Biochemist: The target is a four helix bundle protein from Candidatus Levybacteria: MSIEVSHYIERRIINLLLFAMELKKEVPLTNVNFVLINQITRTIKSLEQIYKKAREKREGEEGTMEDVRKEAQDTRYWVRILKETNNSRFYKLIDELEDESEELIRIFSRIISMN

The starting nanobody, numbered sequentially, is: QVQLVESGGGLVQPGGSLRLSCAASGSISRNNFLGWYRQAPGKQRELVAHITSVGLANYADSVKGRFTISRDNAKNTVYLQMNSLKPEDTAVYYCNEFGLVFDEDGRATVRPGNSWGQGTQVTVSS

Modelled complex:
Amino acid sequence: MSIEVSHYIERRIINLLLFAMELKKEVPLTNVNFVLINQITRTIKSLEQIYKKAREKREGEEGTMEDVRKEAQDTRYWVRILKETNNSRFYKLIDELEDESEELIRIFSRIISMN
Amino acid sequence: QVQLVESGGGLVQPGGSLRLSCAASGSISRNNFLGWYRQAPGKQRELVAHITSVGLANYADSVKGRFTISRDNAKNTVYLQMNSLKPEDTAVYYCNEFGLVFDEDGRATVRPGNSWGQGTQVTVSS
Repeated sequence: MSIEVSHYIERRIINLLLFAMELKKEVPLTNVNFVLINQITRTIKSLEQIYKKAREKREGEEGTMEDVRKEAQDTRYWVRILKETNNSRFYKLIDELEDESEELIRIFSRIISMN
Repeated sequence: QVQLVESGGGLVQPGGSLRLSCAASGSISRNNFLGWYRQAPGKQRELVAHITSVGLANYADSVKGRFTISRDNAKNTVYLQMNSLKPEDTAVYYCNEFGLVFDEDGRATVRPGNSWGQGTQVTVSS
């Protein structure tokens, strides 16, 4: 994976994290939303950390692109739960967050299949 | 599908300022980055700055501290504020999206969109 591609993907993950943090300010301050968005941001932070390790991996080291994709899938899962528990007026923003997580999963899946 | 129209270029003296605008027509993915590029006479097109949907900006070393990229998602518009302009900033400035693409062999690359607008000329003349 080229350094340009690696940095581009990292910037997309950081963008996803910042977007989730902005969404926290835009949805109602319910206990459910607080828990779900904190879970989403926690999962994206973990995704970023796992991705950094995976892109630096030598053969046989822990933390693979499969683990990165798994974390992106977990992010998508919590975003879908957030959508199901909120009013449709927030769907545009939540859908954008879900779409980004879907695109990251697609990117990681294609990277994995190339190896 | 997406057409990007650049405007705001002109002739300025060294040390002057210009603000470029890039208006998108059609639908633009929030997941793609938008960037400003420039091409000086006889040189290759180069990335100047890019910005994400939430405003995370990045700059070429040659323009850091002088140029500011910003984005208004409600208007589908990206701006480039250019301050302290130098003769070496003279170029045609282009706006484009850029992102990850996979070729036929499955190799990933980062590249601008295939379609370029006409650009907007910036001339810094002493």

Structural biologist: Every structure and binding outcome here is computed rather than measured.

Biochemist: The first mutant changes the binder's Asn58 to Asp, in CDR2. What happens?

Structural biologist: Predicted affinity is higher. Asn58 only grazes the target's Arg11, whereas Asp forms a salt bridge with it and hydrogen-bonds to the target's His7. A negative charge appears to suit this basic patch. The binder's Leu47 and His50 also reach the target's N-terminus. This mutant becomes the parent sequence.

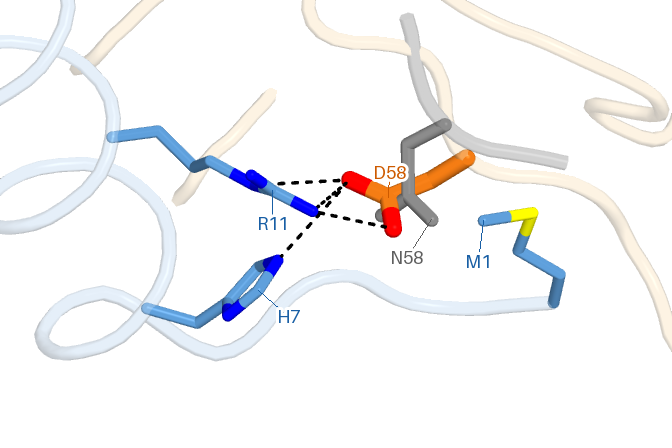
Asn58 to Asp, with the old side chain gray, the new one orange, and the target's Met1, His7 and Arg11 blue. Throughout, dashed lines are the polar contacts of just the one model drawn; the description keeps to bonds found in a majority of the models.

Biochemist: What about Thr52 to Val in CDR2, with Ala108 to Pro in CDR3?

Structural biologist: The predicted effect is positive, and both carry forward. Val stays against the target's Asn15 without threonine's hydrogen bond. The binder's Val54 also loses its bond to Asn15, while its Asn31 gains one. Pro keeps alanine's contact with the target's Val5 and adds Met114. This mutant alone cannot divide the credit.

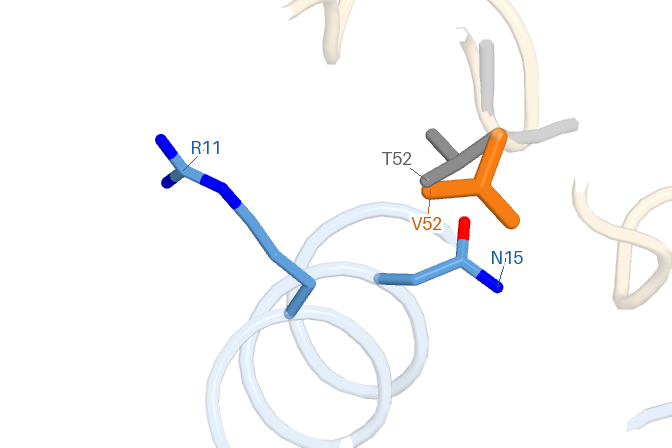
Thr52 to Val, beside the target's Arg11 and Asn15.

Biochemist: And Val110 to Ile, in CDR3?

Structural biologist: Predicted affinity rises, so Ile joins the parent sequence. Both side chains lie against the target's Ile3, Val5 and Tyr8, and the extra carbon may fill that hydrophobic patch better. Nearby, the binder's Phe102 gains the target's Ile107, while its Leu100 leaves Val5.

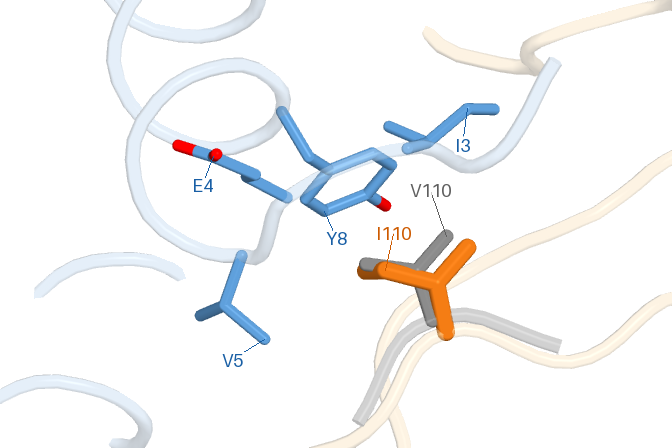
Val110 to Ile, with the target's Ile3, Glu4, Val5 and Tyr8.

Biochemist: Suppose we take Ile110 to Gly.

Structural biologist: Predicted affinity is far lower, and the binder has no reliable placement. Glycine has no side chain to cover the target's Ile3, Val5 and Tyr8, and may also loosen the loop. Ile stays.

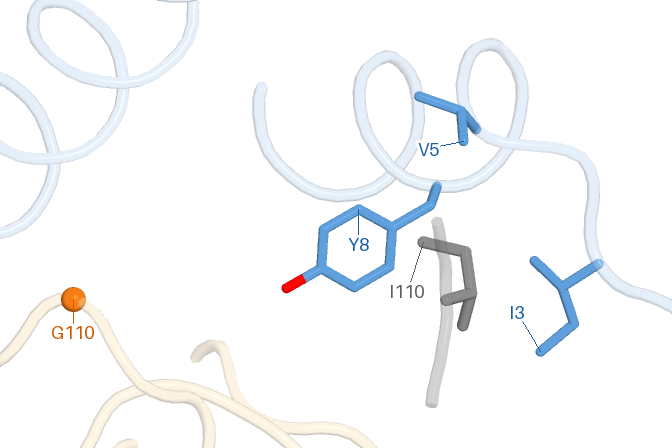
Ile110 to Gly, overlaid on the parent's pose, with the target's Ile3, Val5 and Tyr8.

Biochemist: How does Leu100 to Ile fare, also in CDR3?

Structural biologist: Predicted affinity is essentially unchanged. Both isomers touch the target's Tyr8, and the replacement trades the target's Ile9 for Ile107, apparently an even hydrophobic exchange. The parent sequence keeps Leu.

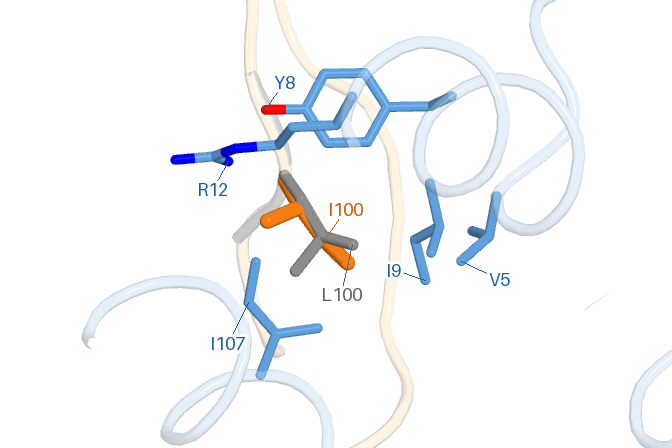
Leu100 to Ile, among the target's Val5, Tyr8, Ile9, Arg12 and Ile107.

Biochemist: Next come Gly106 to Tyr and Ile110 to Ala, both in CDR3.

Structural biologist: Together they have a strongly negative predicted effect. Tyr rests on the target's Arg110 and Met114, which glycine only skims. Ala keeps the target's Tyr8 and makes a backbone hydrogen bond with Ile3, but gives up the nonpolar contacts with Ile3 and Val5. The binder's Leu47 and Arg30 lose backbone bonds too. Shrinking residue 110 is a plausible cause, though not isolated here. Neither replacement stays.

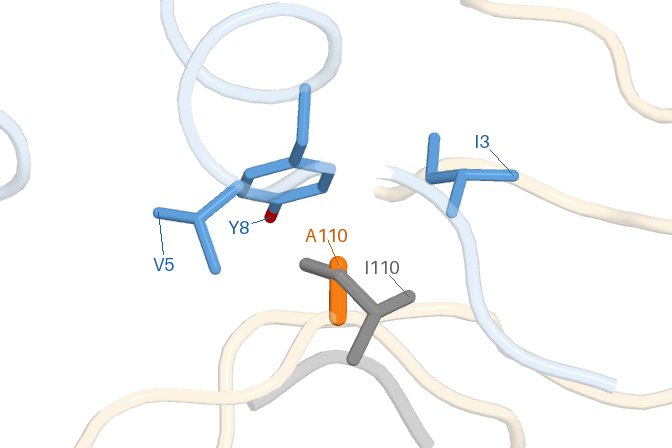
Ile110 to Ala, with the target's Ile3, Val5 and Tyr8.

Biochemist: What does Ile110 to Phe do?

Structural biologist: It lowers predicted affinity sharply, leaving the pose uncertain. The ring may be too large or too flat for the space isoleucine occupies against the target's Ile3, Val5 and Tyr8. Hydrophobicity alone seems insufficient, and Ile remains.

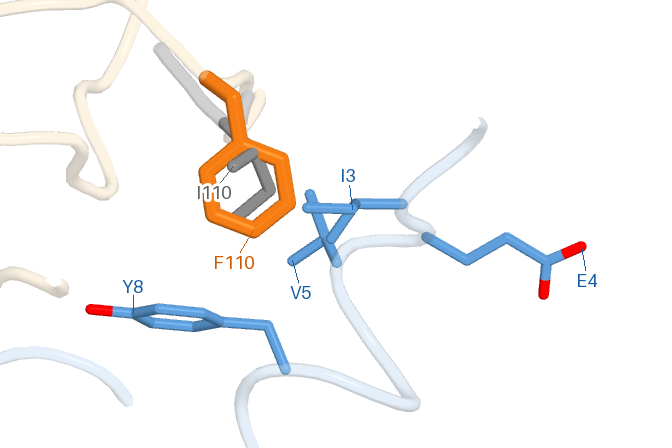
Ile110 to Phe, near the target's Ile3, Glu4, Val5 and Tyr8.

Biochemist: Over in CDR1, what about Arg30 to Asn?

Structural biologist: Predicted affinity is much lower. Arg forms salt bridges with the target's Glu22 and Glu96, lies along Phe19, and bonds to Asn15 through the backbone. The short, neutral Asn makes only glancing contacts, so reach and charge probably both matter. A new hydrogen bond from the binder's Asn31 to the target's Glu100 does not compensate. Arg is retained.

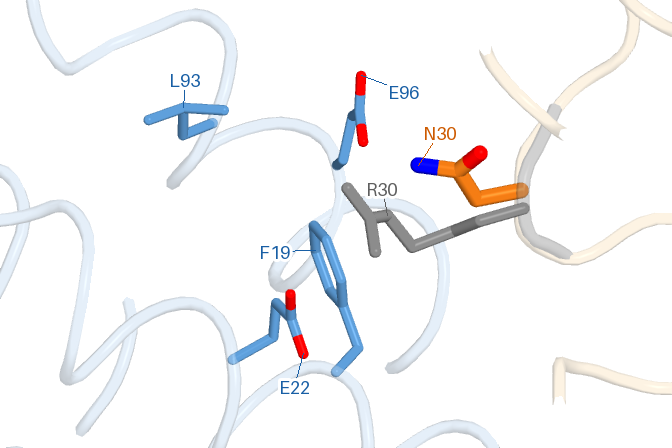
Arg30 to Asn, with the target's Phe19, Glu22, Leu93 and Glu96.

Biochemist: And Phe102 to Val together with Ile110 to Glu, in CDR3?

Structural biologist: The predicted effect is severely negative, with no trustworthy pose. Phe spans the target's Ile107, Arg110 and Ile111, which valine may be too short to do. Glu would put a charge in the target's hydrophobic patch at Ile3, Val5 and Tyr8. Either could be responsible, and both are dropped.

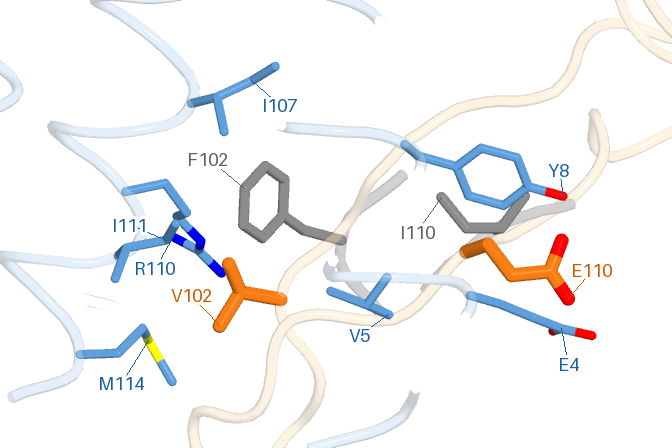
Phe102 to Val and Ile110 to Glu, with the target's Glu4, Val5, Tyr8, Ile107, Arg110, Ile111 and Met114.

Biochemist: What does Gly106 to Tyr do on its own?

Structural biologist: Predicted affinity is lower, so Gly stays. This time the ring only brushes the target's Met114, and the binder's Leu100 shifts from the target's Ile9 to Val5. The contacts explain little, though the loop may prefer glycine's flexibility. The drop is smaller than with Ile110 to Ala included, suggesting alanine adds its own cost.

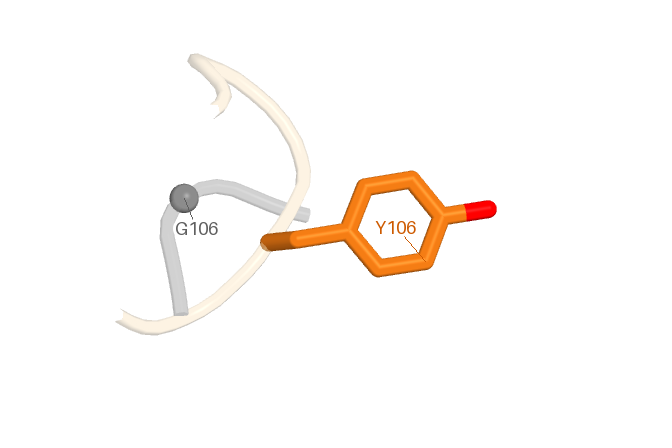
Gly106 to Tyr, with the parent overlaid on the mutant's pose and no target residue near enough to draw.

Biochemist: Back in CDR2, how about Ser53 to Gly?

Structural biologist: The predicted effect is neutral. Serine's hydrogen bond to the target's Asn15 disappears and glycine hardly reaches it, so that bond seems to contribute little. The parent sequence is unchanged.

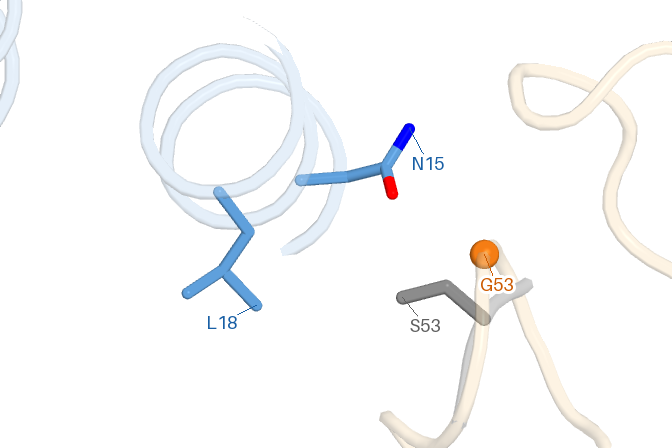
Ser53 to Gly, beside the target's Asn15 and Leu18.

Biochemist: And Asp58 to Pro?

Structural biologist: Predicted affinity falls steeply. Pro touches the target's Arg11 but forms neither the salt bridge nor the hydrogen bond to His7. The binder's Leu47 also loses the target's Met1 and Ile3. That fits a preference for negative charge here, although proline may distort the backbone too. Asp stays.

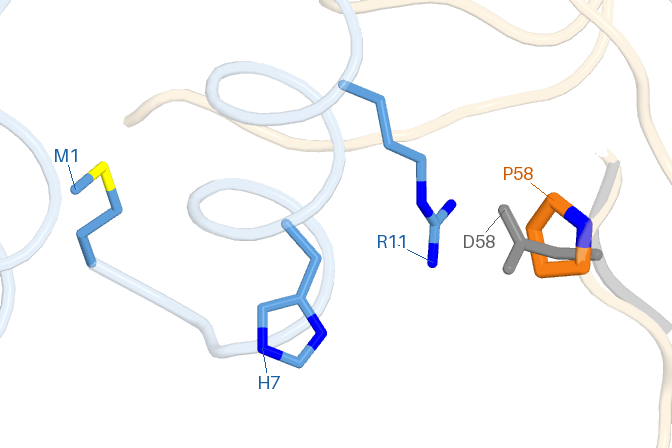
Asp58 to Pro, with the target's Met1, His7 and Arg11.

Biochemist: What follows from Leu56 to Trp, in the same loop?

Structural biologist: A large negative predicted effect. Leu nestles among the target's Arg11, Ile14, Asn15 and Leu18, while Trp keeps only Arg11 and Ile14. The binder's Asn31 and Leu47 lose hydrogen bonds, although its His50 gains one. The bulky ring probably disturbs the fit along the helix, and Leu is kept.

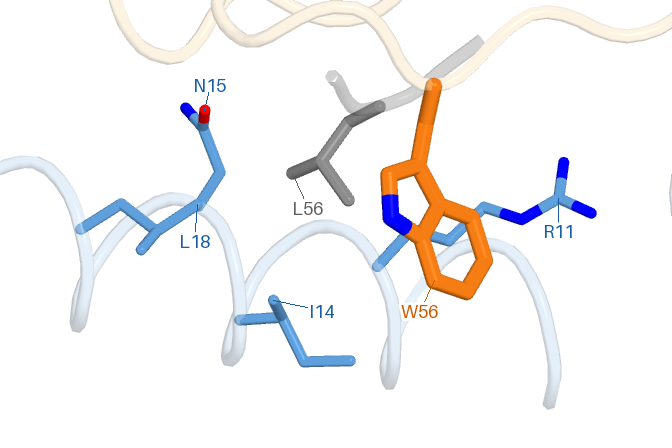
Leu56 to Trp, against the target's Arg11, Ile14, Asn15 and Leu18.

Biochemist: Suppose we return Val52 to Thr.

Structural biologist: Predicted affinity is lower. Thr and the binder's Val54 regain their hydrogen bonds to the target's Asn15, but the binder's Arg30 and Asn31 lose theirs. Valine may help by leaving Asn15 free for CDR1. Val stays, now with independent support, while Pro108's contribution remains unresolved.

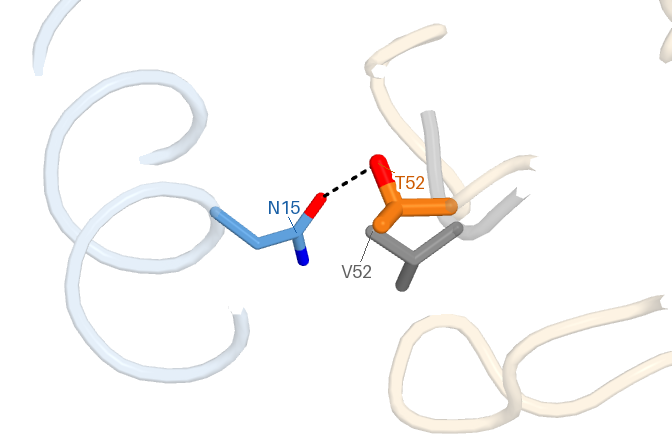
Val52 to Thr, next to the target's Asn15.

Biochemist: What about Phe98 to Tyr with Asp103 to Trp, in CDR3?

Structural biologist: The pair has a negative predicted effect and is not adopted. Tyr touches the target's Ile3 and Tyr8 just as Phe does, and neither Asp nor Trp engages the target consistently. The binder's Leu56 loses the target's Asn15 and Leu18, but the contacts don't reveal which replacement is responsible.

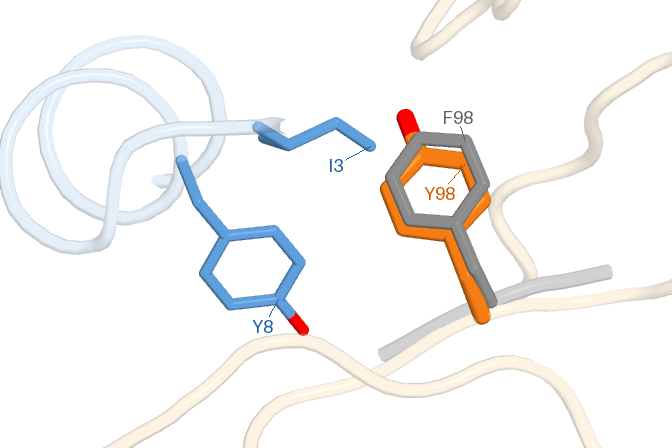
Phe98 to Tyr, with the target's Ile3 and Tyr8.

Biochemist: Which design comes out best overall?

Structural biologist: The one combining Asn58 to Asp, Thr52 to Val, Ala108 to Pro and Val110 to Ile. Its predicted affinity is far higher than the starting nanobody's, and its interface is modelled confidently. Its sequence is: QVQLVESGGGLVQPGGSLRLSCAASGSISRNNFLGWYRQAPGKQRELVAHIVSVGLADYADSVKGRFTISRDNAKNTVYLQMNSLKPEDTAVYYCNEFGLVFDEDGRPTIRPGNSWGQGTQVTVSS

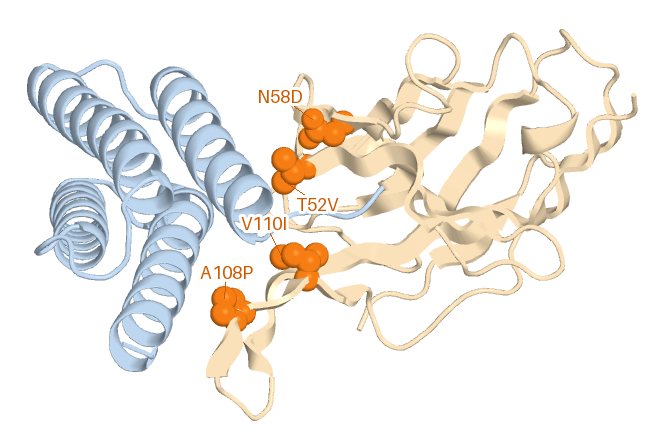
The final complex, with the target pale blue, the binder pale orange, and side chains that differ from the start as orange spheres.

Biochemist: So what does this target want from a binder?

Structural biologist: The predictions favor a fitted hydrophobic core with complementary charges around it. The target's Ile3, Val5 and Tyr8 suit a branched aliphatic side chain at binder position 110, with Ile ahead of Val. The binder's Phe98, Leu100, Phe102 and Pro108 extend that nonpolar surface, and position 100 accepts Ile too.

They also favor Asp at binder position 58, facing the target's His7 and Arg11, and Arg at 30, reaching the target's Glu22 and Glu96. Around the target's Asn15, the binder does best with Leu56 and nonpolar Val52, while Ser53's hydrogen bond looks dispensable.

The predictions argue against tiny or aromatic side chains at binder position 110, Trp at 56, Tyr at 106, and giving up the salt bridges at 30 or 58.